User: What chemical problem does this site pose? The target is a BRCT domain-containing protein from Campylobacterales, possibly just one domain of it, and the binder is a 75-residue miniprotein.

Target sequence: MEHKIRYREKEAKDRNIDELIGISRGIIADGIINTKEGNFLLDWIKKHFDVYDLNTYPVNTIYDRLSRILEDGFINDEESKEFSELLASFTGDKPIHEEVSSMSSTLPLTNPAPNIEFINKTFCMTGAFTIGTRAKIEELIQDLGGVPQKNPTLKTNYLVIGILGSGDWIHSSYGRKIEKAVELRDINGSDIQIISEEHFIKFI

Starting binder: GLTDFQHFLVREIRFDVSQQIVADPGLTLAEALARMRAEARAAGIDPDDPHVRTVTEATGARVFRHRDERTAAAQ

Co-folded model of the target and the binder:
């Protein structure tokens, strides 16, 4: 009995992921995602996935972004466009050079990953993020008492690397900030911490 | 500090109460924060943990600010 119940739960989870892909394709096909469609998708996700799934790849990528853009009950045009791009990546309907996946193993992340403190700490962000626009993330940091910075300096506490497109960071325009942070840490003795978006979002 | 799962639960609590803020114009910030604290406590999370306090207060303030901005823009 218990073995059969657990087997059926796995089959239901697999079908739910397939349905999530199908719903995502339908939303993208209709164009711009509005607040009603966003709320429908959010409600559907919460009904079909447990808290473990909501915190686990691949569902967490969509759930994290959607819950954050719907936090105040509305989706603006910028959020709608960026969320459509995330859904397209998730469904494979439109190849993009940014991947919806865990961070690349080639990134020079600080190990072990530190707990993140915000009050009076400085943050530099690079790359594209699943959780929102740069402006949104800067707002989150400021609300927590942190200070966003445009470029890493010797005094910068954290460099946060967005997961989208991080697999080919060496050849990207945001790779210069990553290289600078490594130089500051390894050569100049800075205690700058280089952290992934995946780790960062646990603390915001 | 908090475990990864506790961090996730705190985010879920903040999101759920944020939806209540959006849905109920009569809900005050103080009432919303009290609900977040009560739910954290029910989940076995210390609502007075400095990080928990910081993120719950920041979320409440942000959601009320955004709601007020939308109300002003609609006028």
């Amino acid at each position: 009995m218990e073995h059969k119940i657990r087997y059926r739960e796995k089959e239901a989870k697999d079908r739910n992921i397939d349905e999530l892909i199908g719903i995502s394709r339908g939303i993208i096909a209709d164009g711009i995602i509005n607040t009603k469609e966003g709320n429908f998708l959010l409600d559907w996700i919460k009904k079909h996935f447990d808290v473990y799934d909501l915190n686990t790849y691949p569902v967490n990528t969509i759930y994290d972004r959607l819950s954050r853009i719907l936090e105040d009950g509305f989706i603006n045009d910028e959020e709608s466009k960026e969320f459509s791009e995330l859904l397209a990546s998730f469904t494979g309907d439109k190849p993009i050079h940014e991947e919806v996946s865990s961070m690349s193993s080639t990134l020079p992340l600080t190990n072990p990953a530190p707990n993140i403190e915000f009050i009076n700490k400085t943050f530099c962000m690079t790359g594209a993020f699943t959780i929102g626009t740069r402006a949104k993330i800067e707002e989150l940091i400021q609300d927590l008492g942190g200070v966003p910075q445009k470029n890493p300096t010797l005094k910068t506490n954290y460099l946060v690397i967005g997961i989208l497109g991080s697999g080919d960071w060496i050849h990207s325009s945001y790779g210069r900030k990553i290289e600078k942070a490594v130089e500051l840490r390894d050569i100049n003795g800075s205690d700058i911490q280089i952290i992934s978006e995946e780790h960062f979002i646990k603390f915001i | 500090g908090l475990t990864d799962f506790q961090h996730f639960l705190v985010r879920e609590i903040r999101f759920d109460v944020s939806q209540q803020i959006v849905a109920d114009p009569g809900l005050t910030l103080a009432e919303a924060l009290a609900r977040m604290r009560a739910e954290a406590r029910a989940a076995g999370i210390d609502p007075d943990d400095p990080h928990v306090r910081t993120v719950t207060e920041a979320t409440g303030a942000r959601v009320f600010r955004h709601r007020d901005e939308r109300t002003a823009a609609a006028q």

Advisor: The site mixes greasy side chains with acids, lysines and exposed backbone, so a binder must cover nonpolar surface while satisfying the polar groups beside it. The starting design approaches with its first and third helices. Nothing here is measured: all structures and effects on binding are computed.

User: The first round is L33V. Binder Leu33, in helix 2, has no steady target contact. Should I expect binding to stay intact, or change?

Advisor: Expect a change for the worse, with no reliably modelled complex. Contacts don't explain this, though valine's shorter, branched side chain might disturb the binder's own packing.

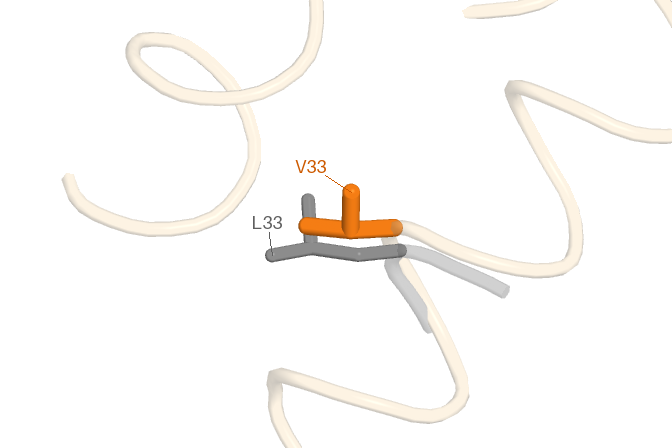
L33V, with no target residue near enough to draw; close-ups show old side chains in gray, new ones in orange and target residues in blue. Each close-up shows one of several predicted models, with close polar atoms joined by dashes; the text follows the consensus of the predictions, so the two can differ.

User: Binder His66, in helix 3, hydrogen-bonds to target Asp72 and Glu139 and rests against Asp72. Tell me whether H66K binds better or worse.

Advisor: Better, by prediction, so it is carried forward. Lys66 still lies against Asp72 but loses both hydrogen bonds. A dependable positive charge probably suits this acidic patch better than a mostly neutral histidine. Contacts also shift elsewhere, with binder Arg11 reaching target Asn55 and Lys202.

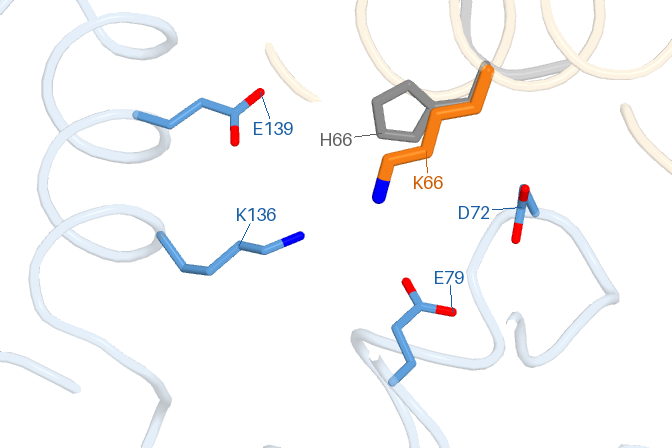
H66K with target Asp72, Glu79, Lys136 and Glu139.

User: Binder His51, also in helix 3, leans on target Phe203. Does H51L leave binding intact?

Advisor: No, predicted binding is greatly impaired, and no trustworthy pose emerges. Leucine might seem a natural partner for phenylalanine, but histidine's flat shape or polarity may matter here.

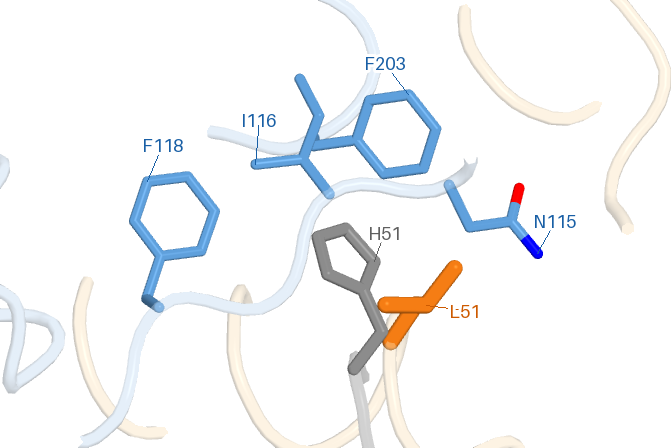
H51L with target Asn115, Ile116, Phe118 and Phe203.

User: Binder Arg70, in helix 3, forms a salt bridge with target Asp72, hydrogen-bonds to its backbone and lies against Phe74. Does R70H improve binding?

Advisor: No, it makes predicted binding far worse, leaving the binder's placement uncertain. Histidine probably lacks the reach and charge to serve that loop.

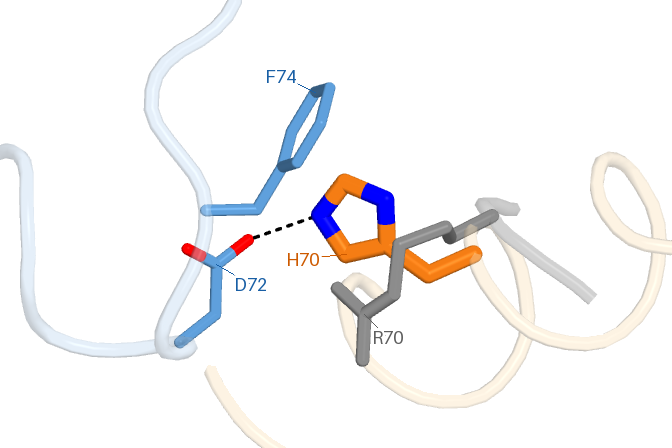
R70H with target Asp72 and Phe74.

User: What should I expect from A43R/H51L/F64V? Binder His51 touches target Phe203, while Ala43 in helix 2 and Phe64 in helix 3 make no steady contact.

Advisor: Worse predicted binding. Leu51 does touch Phe203, and the other two stay off the target, but salt bridges from binder Glu12 to target Lys46 and binder Arg62 to target Asp143 disappear. H51L is a suspect, since it hurts alone, yet the three effects can't be separated.

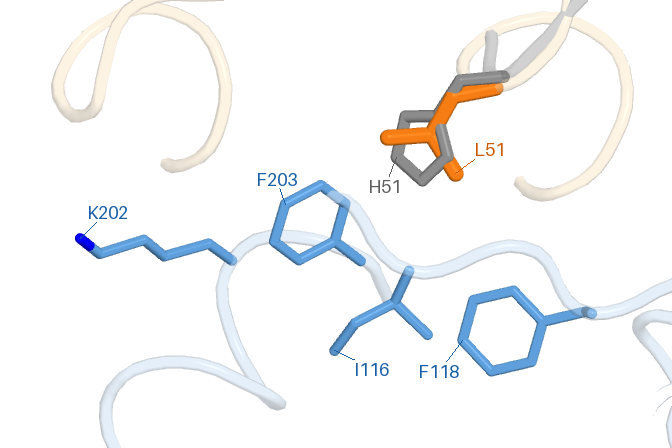
H51L with target Ile116, Phe118, Lys202 and Phe203.

User: Binder Ala58, in helix 3, only grazes target Asp143 and Leu144. Is A58T better or worse than the best design so far?

Advisor: Worse, in the prediction. Thr58 meets Asp143, but binder Val55 loses target Leu144, and the bridge from binder Glu12 to target Lys46 breaks. The extra bulk may nudge the helix away, costing more than the new contact gains.

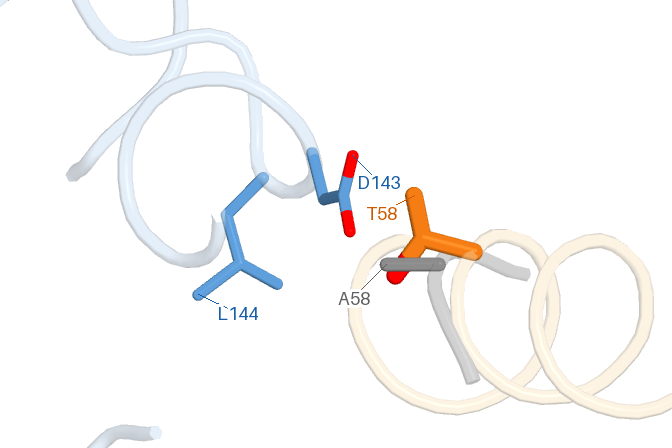
A58T with target Asp143 and Leu144.

User: Binder Gly1, at the tip, brushes target Asn115. Asp4, in helix 1, pairs with target Lys202, and Arg62, in helix 3, with target Glu71 and Asp143. Does G1S/D4K/R62H leave binding intact?

Advisor: No, it severely impairs predicted binding, and the pose becomes unreliable. Lys4 would put like charges together, and His62 would largely give up the charge facing two acids. Either could be responsible, and Ser1 isn't isolated either.

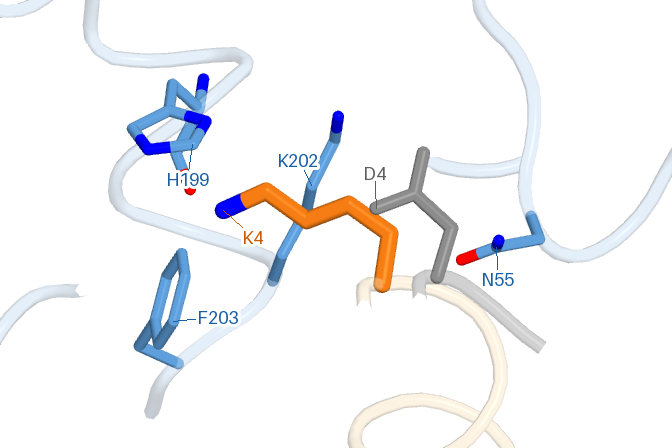
D4K with target Asn55, His199, Lys202 and Phe203, the variant laid onto the earlier design's pose.

User: Does R70I, replacing the binder arginine that holds target Asp72 and Phe74, improve binding?

Advisor: No, the prediction is far worse, without a dependable pose. Isoleucine offers grease for Phe74 but nothing for Asp72. Together with the histidine result, this suggests the position needs length and positive charge.

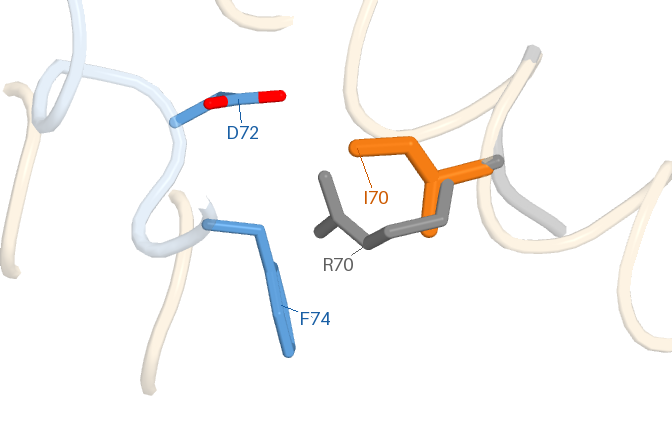
R70I with target Asp72 and Phe74, the variant laid onto the earlier design's pose.

User: Binder Thr56, in helix 3, has no lasting contact with the target. Should I expect T56M to change binding?

Advisor: Yes, predicted binding changes for the better, and this becomes the best design so far. Met56 stays off the target too, but binder His51 gains contact with target Phe118 and a hydrogen bond to the Phe203 backbone. Methionine favors helices more than threonine does, so it may steady this stretch.

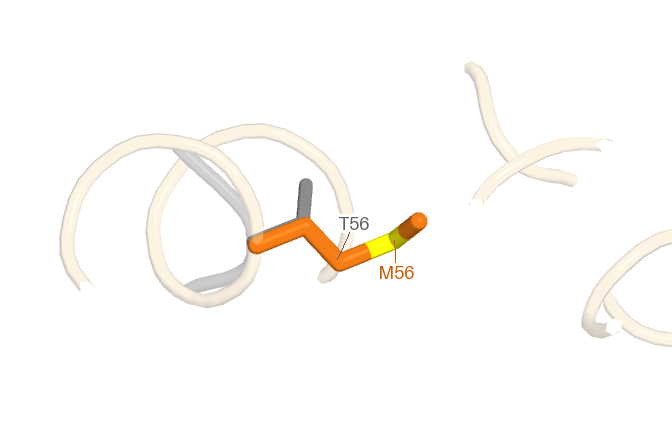
T56M, with no target residue near enough to draw.

User: Binder Asp4 pairs with target Lys202, and Phe8, in helix 1, sits against target Val51, Leu54 and Asn55. Binder His51 engages target Phe118 and Phe203. Is D4W/F8M/H51Y better or worse?

Advisor: Far worse, as computed, with no convincing complex. The replacements remove an acid, swap a ring for a flexible chain and enlarge another ring. Lost charge pairing or crowding could explain it, but no single one can be blamed.

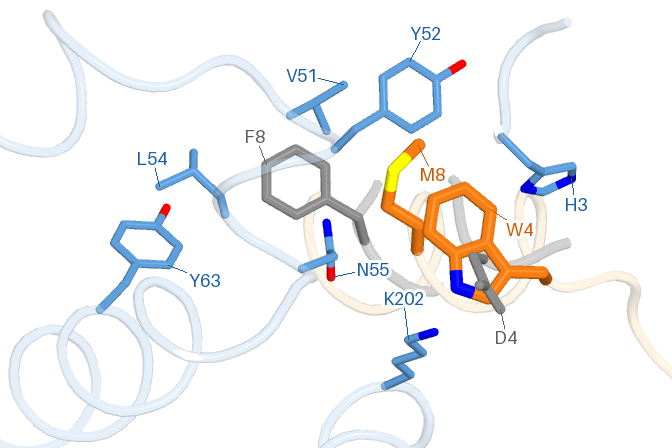
F8M and D4W with target His3, Val51, Tyr52, Leu54, Asn55, Tyr63 and Lys202.

User: Along helix 1, binder Asp4 bridges to target Lys202, Phe15 covers target Leu42, Ser67, Leu70 and Glu71, and Gln19 hydrogen-bonds to the backbone of those last two. Does D4L/F15L/Q19L leave binding intact?

Advisor: No, predicted binding suffers badly, and the model can't place the binder with confidence. Leucine makes neither salt bridges nor side-chain hydrogen bonds, and covers less than phenylalanine. Any of these losses might contribute.

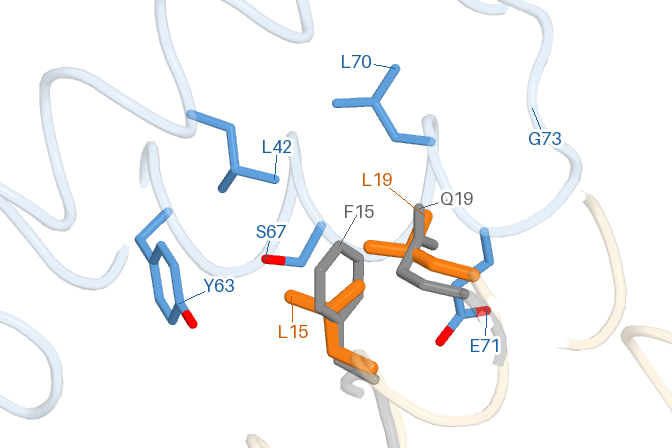
F15L and Q19L with target Leu42, Tyr63, Ser67, Leu70, Glu71 and Gly73.

User: With Met56 in place, binder His51 touches target Phe118 and Phe203 and bonds to the latter's backbone. Does H51L improve binding now?

Advisor: No, it is again predicted to be far worse. Leu51 keeps both phenylalanine contacts but loses the hydrogen bond, so nonpolar contact seems insufficient. That bond may not be the whole reason, since leucine also hurts in the earlier design that lacks it.

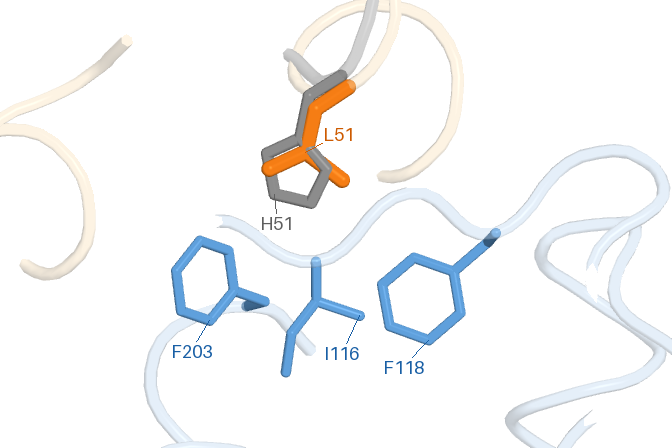
H51L with target Ile116, Phe118 and Phe203.

User: What should I expect from F8L/L33V/A43R? Binder Phe8 rests on target Val51, Leu54 and Asn55, while Leu33 and Ala43 have no steady target partners.

Advisor: A predicted change for the better, and all three are carried forward. Leu8 keeps those contacts and adds target Tyr63, while Val33 and Arg43 remain off the interface. Binder Arg11 trades hydrogen bonds to target Asn55 and Lys202 for a salt bridge with Asp64, contact with Tyr63 and a bond to the Ile201 backbone. The smaller leucine may allow this rearrangement, but the credit belongs to the group, even though L33V alone hurts an earlier design.

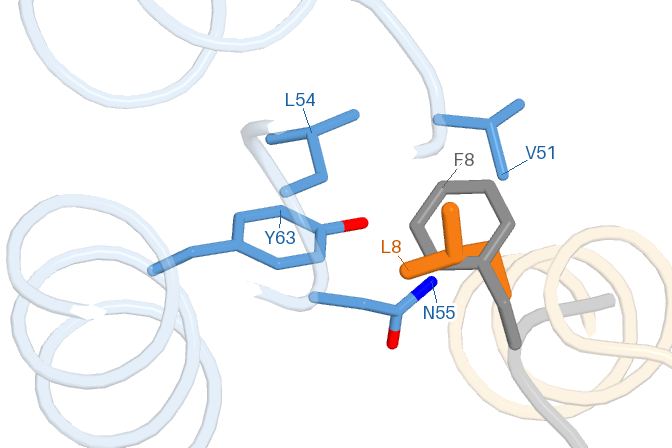
F8L with target Val51, Leu54, Asn55 and Tyr63.

User: Binder Asp4 still forms its salt bridge with target Lys202. Tell me whether D4Q binds better or worse.

Advisor: Far worse, by prediction. Gln4 touches Lys202 without pairing charges, and the helix's contacts shift: binder His7 loses Lys202 and Leu8 loses target Val51. New contacts with target Asn115 and Tyr52 don't compensate. The acid probably anchors this end, consistent with every other variant that removes it.

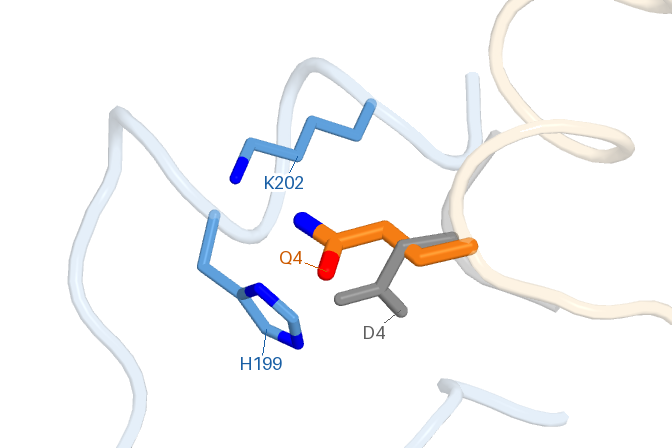
D4Q with target His199 and Lys202, the old binder laid onto the new pose.

User: Binder Gln19 hydrogen-bonds to the backbone of target Leu70 and Glu71. Does Q19K leave binding intact?

Advisor: No, predicted binding falls sharply, and no credible pose remains. Despite the nearby acids, lysine probably can't reproduce the fit of glutamine's amide against the backbone.

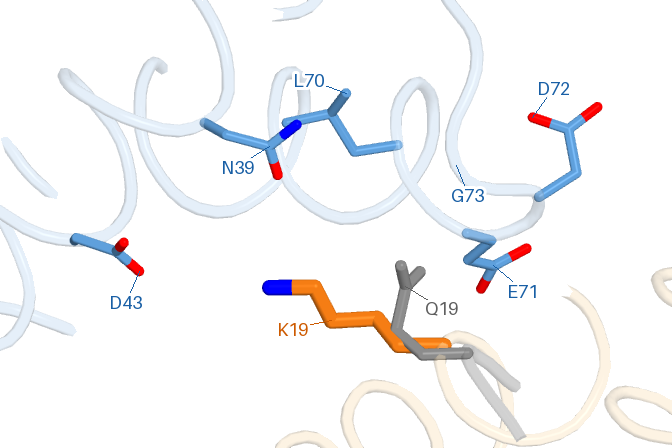
Q19K with target Asn39, Asp43, Leu70, Glu71, Asp72 and Gly73.

User: Which design comes out best overall?

Advisor: The one carrying F8L/L33V/A43R/T56M/H66K. It is predicted to bind far better than the start, with a confidently modelled interface.

Final binder: GLTDFQHLLVREIRFDVSQQIVADPGLTLAEAVARMRAEARARGIDPDDPHVRTVMEATGARVFRKRDERTAAAQ

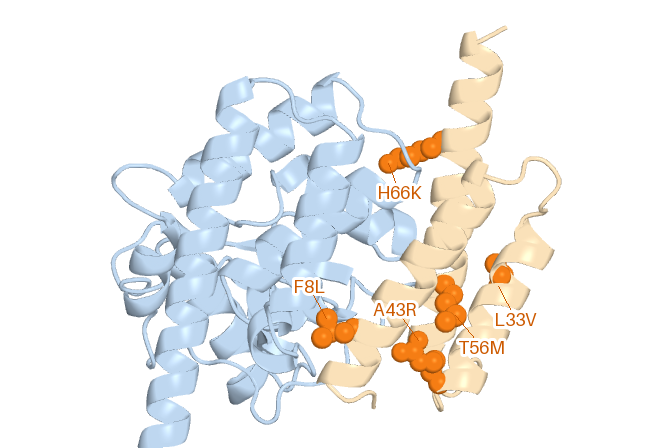
The final complex, with the target pale blue, the binder pale orange and side chains that differ from the start as orange spheres.

User: So what does this target want from a binder?

Advisor: On helix 1, the predictions favor an acid at position 4 for target Lys202 and glutamine at 19 for the Leu70 and Glu71 backbone. Between them, binder Leu8 and Phe15 cover the target's largely nonpolar patches while Arg11 pairs with target Asp64, though these three are never changed alone.

On helix 3, they favor histidine at 51 against target Phe203, a small residue at 58 beside Leu144, and helix-friendly methionine at 56, off the interface. Long, positive side chains suit the acidic patch: in the final model, binder Arg62, Lys66 and Arg70 pair with target Glu71, Glu79 and Asp72, respectively.

The predictions argue against removing the charge at 4 or 70, putting leucine at 51 or lysine at 19, and enlarging 58 to threonine. Extra nonpolar surface does not appear to repay the loss of a well-placed polar partner.